Client: Which surface of the target, a bacterial antibiotic biosynthesis monooxygenase, does this nanobody cover?

Target: MSADTNDTGGNKSFIVIVTPRARPDKVDSARHALEAIAEPTRANPDCYEFRIFQDKNDLQSFTLIERWVSLDAVLVHGRRDYMAEYMALKDDIFETPPRGKFFHELSTARSDD

Starting nanobody: QVQLQESGGGLVQAGGSLRLSCAASERIFRNYNIGWFRQAPGREREFLAQILRIFNFPYYAESVKDRTTISRDNAKNTVYLEMNNLNADDTGIYFCAASEPDNIYLWVGPDYWGQGTQVTVSS

Predicted starting complex, target first:
Amino acid sequence: MSADTNDTGGNKSFIVIVTPRARPDKVDSARHALEAIAEPTRANPDCYEFRIFQDKNDLQSFTLIERWVSLDAVLVHGRRDYMAEYMALKDDIFETPPRGKFFHELSTARSDD
Amino acid sequence: QVQLQESGGGLVQAGGSLRLSCAASERIFRNYNIGWFRQAPGREREFLAQILRIFNFPYYAESVKDRTTISRDNAKNTVYLEMNNLNADDTGIYFCAASEPDNIYLWVGPDYWGQGTQVTVSS
């Protein structure tokens, strides 16, 4: 909260969490497809965080944690060529499509800051 | 039953404006993202605008954003598309479309389509 908070009506950053699930025979393809969009996405100055995780106990399950300057930035990102290429593959690769939920980040900072 | 019904098409003079209506079922209007596409003769459908349920957030294709407004009328379960300064290139069939709430990129593929309404811009 303290050091990086800018609470003009809450957080300025926009949190998206995406939990796609690869088809059983497409786990490596899903990992590669998600990895391929990471660098172009992170290169966008409106993207503050773009992290990709694979579940250790269920290799078909992935989680993306994203932080953006705004919802508009997320929509603009969805129009980029690398996203269009990725979206063309999604039905072949994923059984649970990569769709995002939006979150407010709760303040859990300790008073020892 | 009809999920999305467009109206308001017809003949419009160049330089004029259009206002299209998309009447949606209550379920779709309350829960779905709704937007507009158009299809010029011989062309693929082109995304124009959407209004997301989250924050009722409007988003426009770059090519039309300076002259286009999308809005909701909660009393009528209707989404409007207004477009100004029309020219011959705006001639085509205009479609209302809808997507589930977490499908925020309508241009990738909506879940529902309307039947379309013809707009013809005379020079």
């Amino acid at each position: 909260m303290s050091a990086d908070t800018n609470d003009t009506g809450g957080n300025k950053s926009f949190i998206v969490i995406v939990t796609p699930r690869a088809r059983p025979d497409k786990v490596d393809s899903a990992r590669h497809a998600l990895e391929a969009i990471a660098e172009p996405t992170r290169a966008n100055p409106d993207c503050y965080e773009f992290r990709i995780f694979q579940d250790k106990n269920d290799l078909q399950s992935f989680t993306l944690i994203e932080r953006w300057v705004s919802l508009d930035a997320v929509l603009v990102h969805g129009r980029r060529d690398y996203m269009a290429e990725y979206m063309a593959l999604k039905d072949d690769i994923f059984e649970t499509p990569p769709r995002g939920k939006f979150f407010h980040e709760l303040s859990t900072a300790r008073s020892d800051d | 039953q009809v999920q999305l019904q467009e109206s308001g098409g017809g003949l419009v003079q160049a330089g004029g404006s259009l206002r299209l209506s998309c009447a949606a079922s209550e379920r779709i209007f309350r829960n779905y993202n709704i937007g507009w596409f158009r299809q010029a003769p011989g062309r693929e459908r082109e995304f124009l605008a959407q209004i997301l349920r989250i924050f009722n957030f409007p988003y426009y294709a770059e090519s039309v954003k300076d002259r286009t407004t999308i809005s909701r009328d909660n009393a009528k379960n209707t989404v409007y598309l207004e477009m100004n300064n029309l020219n011959a290139d705006d001639t085509g069939i205009y479609f209302c479309a809808a997507s589930e709430p977490d499908n925020i990129y309508l241009w990738v593929g909506p879940d529902y389509w309307g039947q379309g309404t013809q707009v013809t811009v005379s020079s």

Consultant: Its CDR2 and CDR3 loops cover a helical patch and neighboring strands, largely hydrophobic with charged residues alongside. All structures and outcomes here are model predictions rather than experimental findings.

Client: Taking the start as the running best, what about mutating binder Leu52 to Ala and Phe57 to Tyr? Both touch target Leu71 and Leu75, and Phe57 also meets target Asp72.

Consultant: The calculation strongly disfavors the pair and finds no reliable binding mode. Alanine may leave a hydrophobic gap, though this variant cannot separate the mutations.

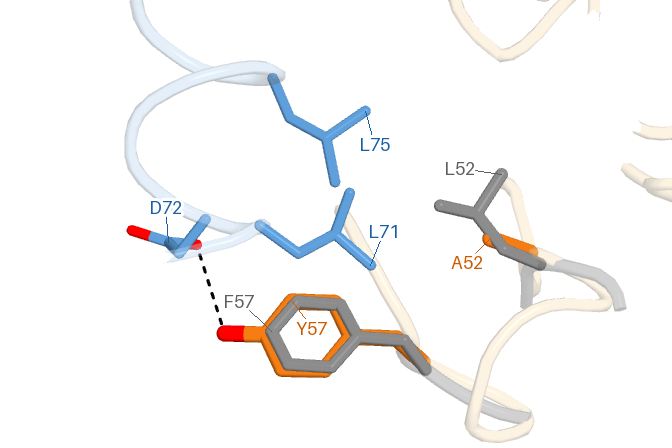
Leu52 to Ala and Phe57 to Tyr, old side chains gray and new orange, with target Leu71, Asp72 and Leu75 in blue. Each close-up shows one of several predicted models, with close polar atoms joined by dashes; the description keeps to bonds found in a majority of the models.

Client: And Ile104 to Gly, in CDR3? The isoleucine rests against target Leu75 and Phe102.

Consultant: It comes out far behind in the prediction, with no dependable placement. Removing the side chain probably sacrifices packing and loosens the loop.

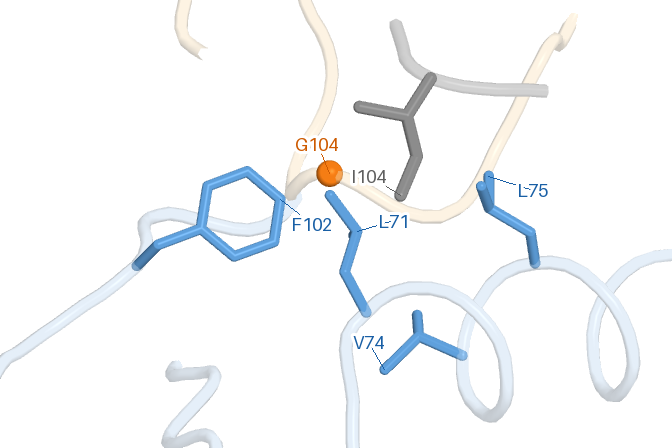
Ile104 to Gly, near target Leu75 and Phe102.

Client: In CDR2, Ile54 touches target Phe102. How does Ile54 to Glu fare?

Consultant: The prediction is essentially unchanged, so isoleucine stays. Glutamate keeps that contact, and binder Val108 now reaches target Lys90. The position seems to tolerate charge.

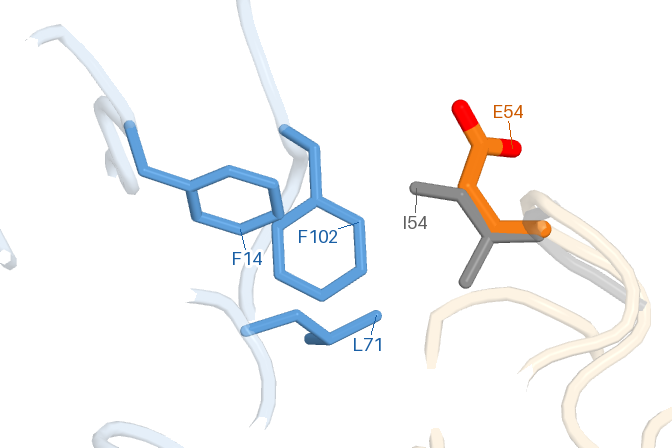
Ile54 to Glu, near target Phe14, Leu71 and Phe102.

Client: What about Ile104 to Val, at that contact with target Leu75 and Phe102?

Consultant: This is a much poorer predicted binder, without a convincing complex. Valine is only one carbon smaller, which suggests the position needs bulk.

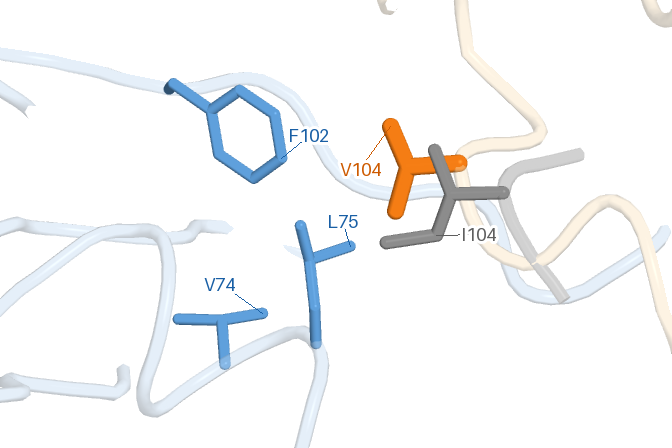
Ile104 to Val, with target Val74, Leu75 and Phe102.

Client: Suppose Phe55 to Glu accompanies Phe57 to Tyr. Phe55 lies against target Phe14, and Phe57 against target Leu71, Asp72 and Leu75.

Consultant: The pair is favored by the calculation and becomes the running best. Tyr57 keeps the ring's contacts and adds a hydrogen bond to target Asp72. Glu55 only grazes target Phe14 and Leu71, while binder Ile54 gains contact with that phenylalanine. The hydrogen bond may help, but neither mutation can take sole credit.

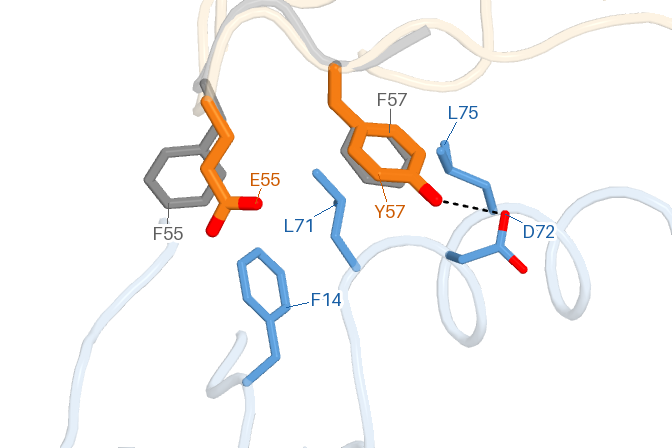
Phe55 to Glu and Phe57 to Tyr, with target Phe14, Leu71, Asp72 and Leu75.

Client: And Tyr59 to Gln with Asn103 to Tyr? Tyr59 contacts target Leu75 and Arg79; Asn103 contacts target Arg99.

Consultant: By the model, this variant is far less likely to bind, and its placement is uncertain. Lost aromatic packing at 59 or crowding at 103 could be responsible.

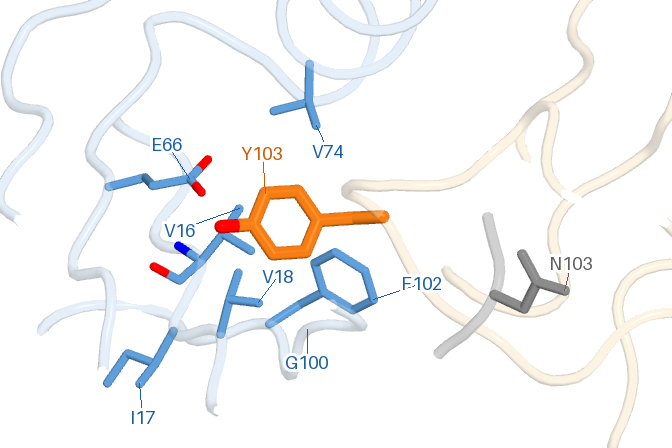
Asn103 to Tyr, near target Val16, Gly100 and Phe102.

Client: What happens with Trp107 to Leu? The tryptophan covers target Leu75, Gly78 and Arg79, and hydrogen-bonds to the glycine's backbone.

Consultant: It falls far behind in the prediction, with no trustworthy arrangement. Leucine lacks both the broad ring and its hydrogen-bond donor, which probably suit the exposed helix surface at a glycine.

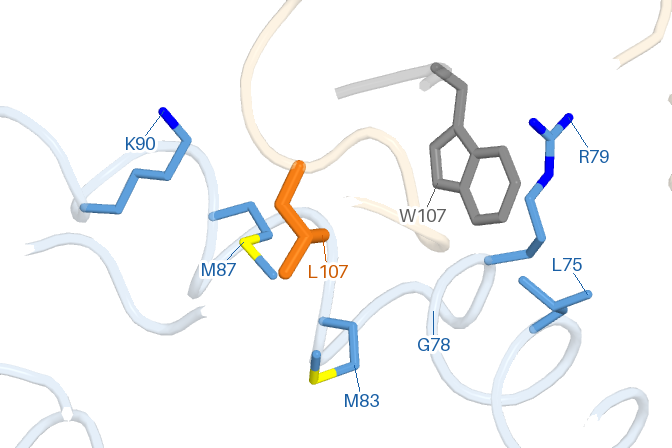
Trp107 to Leu, near target Leu75, Gly78 and Arg79.

Client: Consider Glu100 to Lys with Tyr105 to Lys. Glu100 forms a salt bridge with target Arg99. Tyr105 touches target Val74, Leu75, Gly78 and Met87, and hydrogen-bonds to the valine's backbone.

Consultant: The calculation heavily disfavors this, leaving the complex unresolved. Plausibly one lysine repels the arginine while the other puts charge into a hydrophobic site.

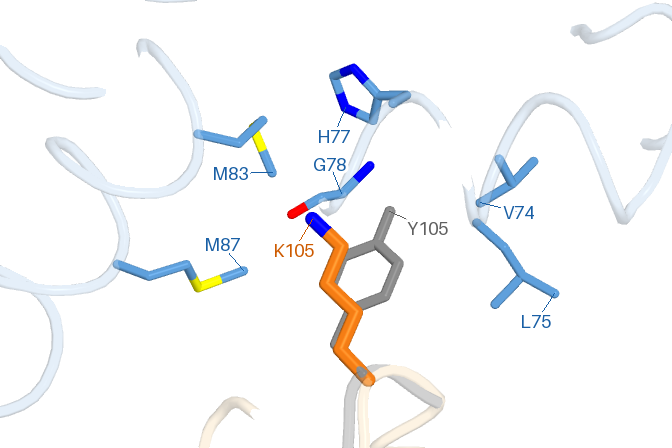
Tyr105 to Lys, near target Val74, Leu75, Gly78 and Met87.

Client: How about Tyr59 to Arg alone, where the ring meets target Leu75 and Arg79?

Consultant: Predicted binding is much poorer, and no clear pose emerges. The mutation likely trades useful ring packing for repulsion between arginines.

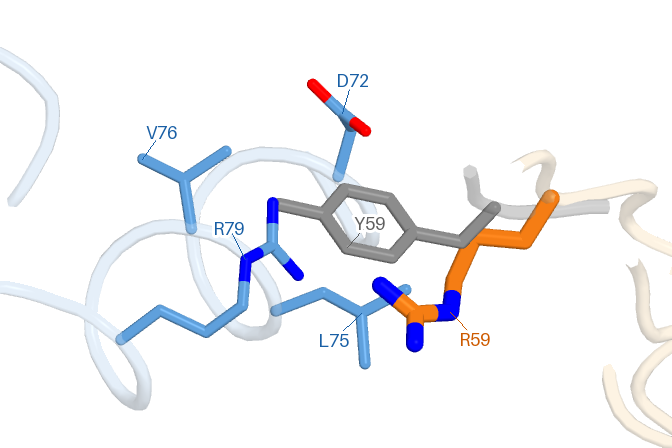
Tyr59 to Arg, with target Leu75 and Arg79.

Client: Binder Asp102 leans on target Arg99 and forms a salt bridge with it. What does Asp102 to Ser do?

Consultant: It comes out ahead in the prediction and is carried forward. Serine still touches the arginine, but the salt bridge goes, as does one from binder Asp111 that appeared with Glu55 and Tyr57. These contacts do not explain the gain.

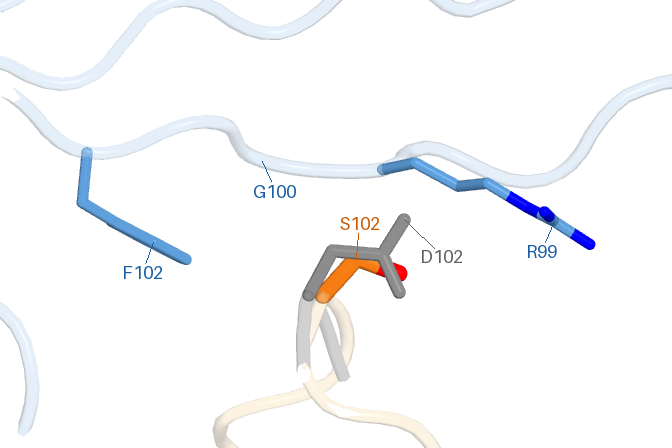
Asp102 to Ser, with target Arg99, Gly100 and Phe102.

Client: And Ile104 to Phe with Val108 to Tyr? Ile104 touches target Leu75 and Phe102; Val108 touches target Met87.

Consultant: This variant is more likely to bind, by the model, and becomes the running best. Phe104 contacts target Val16, Val74, Gly100 and Phe102. Tyr108 lies against target Ala84 and Met87, hydrogen-bonds to the backbone of target Gly78 and Ala84, and makes a backbone hydrogen bond with target Lys90. Binder Asp111 regains its salt bridge. The larger rings probably fill the site better, though their separate contributions are unknown.

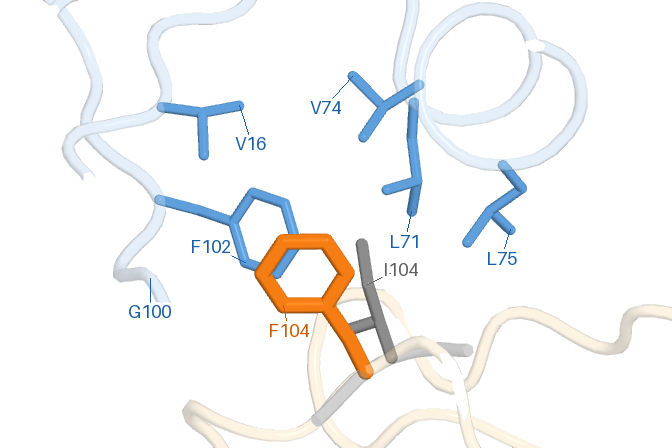
Ile104 to Phe, with target Val16, Val74, Gly100 and Phe102.

Client: What of Leu52 to Thr with Tyr57 to Arg? Both current residues cover target Leu71 and Leu75, and Tyr57 hydrogen-bonds to target Asp72.

Consultant: The prediction puts it far behind, without a credible complex. Arginine could pair with aspartate, but hydrophobic cover for the target's leucines may matter more.

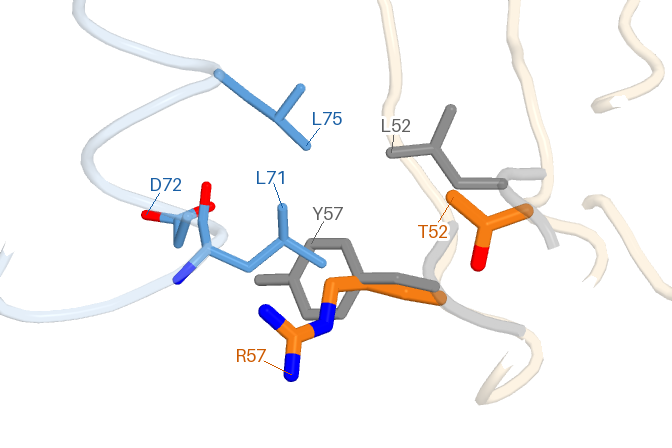
Leu52 to Thr and Tyr57 to Arg, near target Leu71, Asp72 and Leu75.

Client: And Tyr57 to Thr with Tyr108 to Glu? These rings sit by target Asp72 and Met87, respectively.

Consultant: That gives a far poorer predicted binder, with no settled orientation. Losing two rings and their hydrogen bonds is the likely cost.

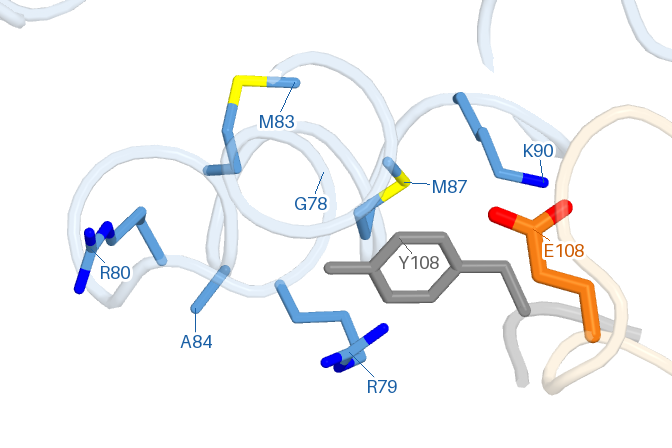
Tyr108 to Glu, with target Gly78, Ala84, Met87 and Lys90.

Client: How do Tyr59 to Asp and Tyr108 to Asp fare together? Tyr59 rests on target Leu75 and Arg79, and Tyr108 on target Ala84 and Met87.

Consultant: They are strongly disfavored by the calculation. Asp59 still touches target Leu75 and forms a salt bridge with target Arg79, while Asp108 forms one with target Lys90. Binder Trp107 loses its hydrogen bond. Salt bridges, which compete with water, apparently cannot replace the aromatic contacts.

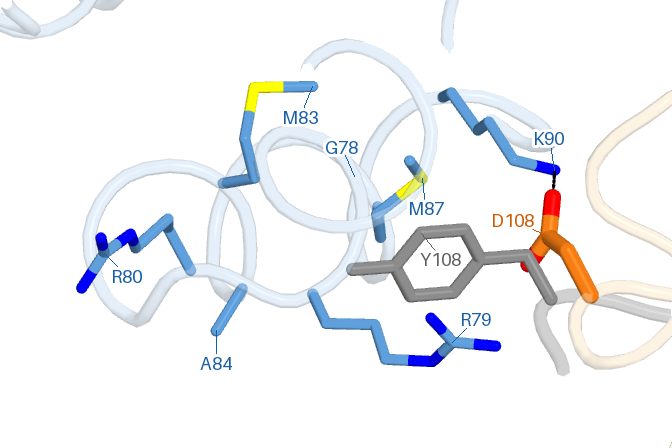
Tyr108 to Asp, with target Ala84, Met87 and Lys90.

Client: Take Ser102 to Asp with Tyr108 to Lys. In the running best, Ser102 touches target Arg99 and shares a backbone hydrogen bond with target Gly100; Tyr108 bridges target Gly78 and Ala84.

Consultant: Binding is much less likely, by the model, and the placement is unreliable. Lysine may be repelled by target Lys90, while aspartate undoes an earlier gain.

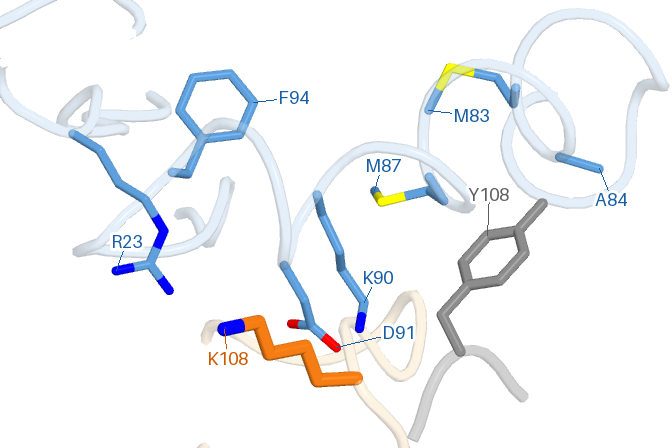
Tyr108 to Lys, near target Ala84, Met87 and Lys90.

Client: From those same contacts, what about Ser102 to Asp with Tyr108 to Glu?

Consultant: It comes out far behind in the prediction. Asp102 keeps the backbone bond and restores the salt bridge to target Arg99. Glu108 retains target Met87 and Lys90 but loses Gly78 and Ala84, which may account for part of the drop.

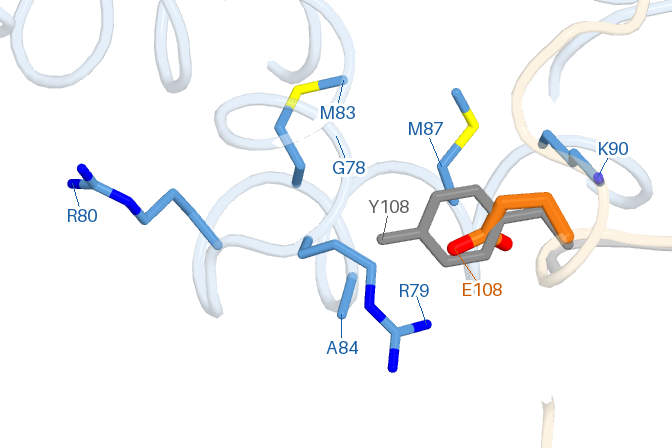
Tyr108 to Glu, with target Gly78, Ala84, Met87 and Lys90.

Client: And Glu55 to Asp with Tyr108 to Asp? Glu55 brushes target Phe14 and Leu71, while Tyr108 covers target Ala84 and Met87.

Consultant: The calculation sharply disfavors the pair and gives no dependable structure. Since Glu55 makes so little contact, losing the tyrosine is the likelier cause.

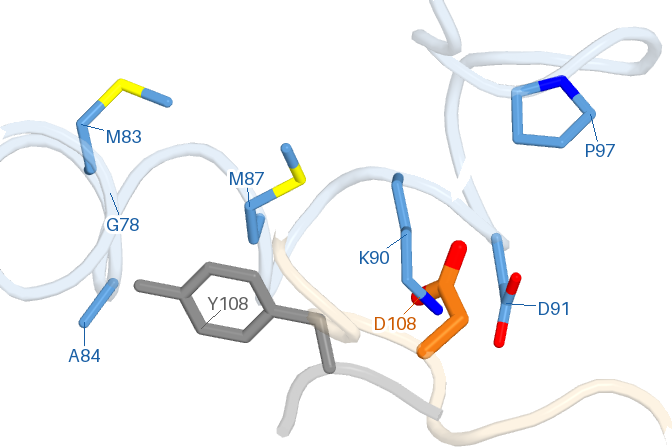
Tyr108 to Asp, near target Gly78, Ala84 and Met87.

Client: What about Tyr57 to Phe with Ser102 to Leu? Tyr57 hydrogen-bonds to target Asp72, and Ser102 to target Gly100 through their backbones.

Consultant: It is a poorer predicted binder, so neither mutation is kept. Phe57 preserves the packing and Leu102 touches target Pro98, Arg99, Gly100 and Phe102, but both hydrogen bonds disappear. Binder Glu100 gains target Pro97, while binder Tyr59, Asn103 and Phe104 each lose a contact. The added bulk may shift the interface.

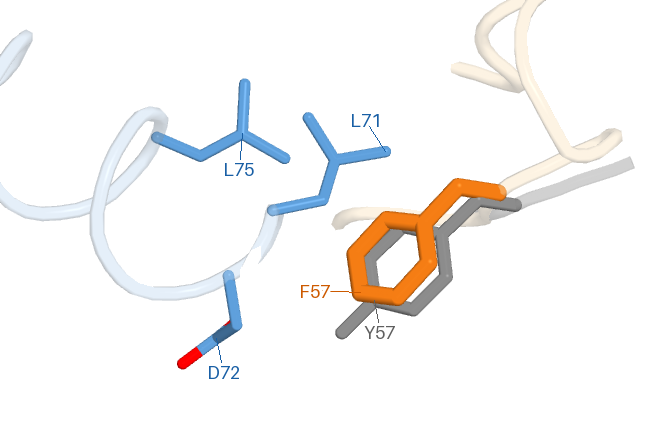
Tyr57 to Phe, with target Leu71, Asp72 and Leu75.

Client: Which design is best overall?

Consultant: The one carrying Phe55 to Glu, Phe57 to Tyr, Asp102 to Ser, Ile104 to Phe and Val108 to Tyr. It is a far better predicted binder than the start, with a confidently modelled interface.

Its sequence: QVQLQESGGGLVQAGGSLRLSCAASERIFRNYNIGWFRQAPGREREFLAQILRIENYPYYAESVKDRTTISRDNAKNTVYLEMNNLNADDTGIYFCAASEPSNFYLWYGPDYWGQGTQVTVSS

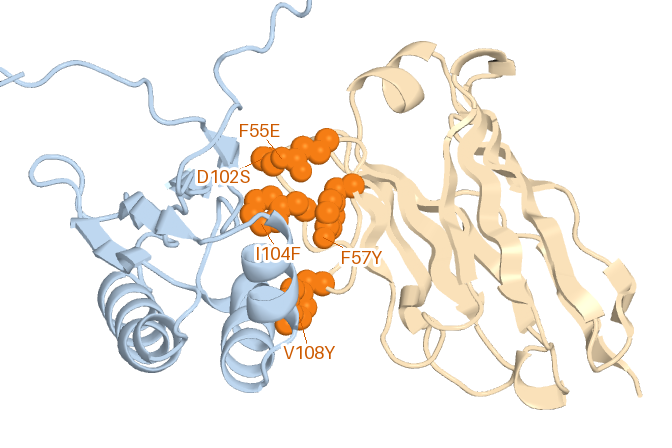
The final complex, target pale blue and binder pale orange, with side chains that differ from the start as orange spheres.

Client: So what does this target want from a binder?

Consultant: The predictions favor hydrophobic cover around target Leu75, from binder Leu52, Tyr57, Tyr59, Tyr105 and Trp107, plus a bulky hydrophobic side chain at binder 104 reaching the strands. They favor rings that also hydrogen-bond: Tyr57 to target Asp72, and Tyr105, Trp107 and Tyr108 to the target's helical backbone. Serine is preferred to aspartate at binder 102, and glutamate appears tolerated at 54 or 55.

They disfavor shrinking binder 104 or 107, and replacing the tyrosines with charged residues, even where salt bridges form. Much of that evidence comes from paired mutations, so the case is clearest at binder 59, 102, 104 and 107.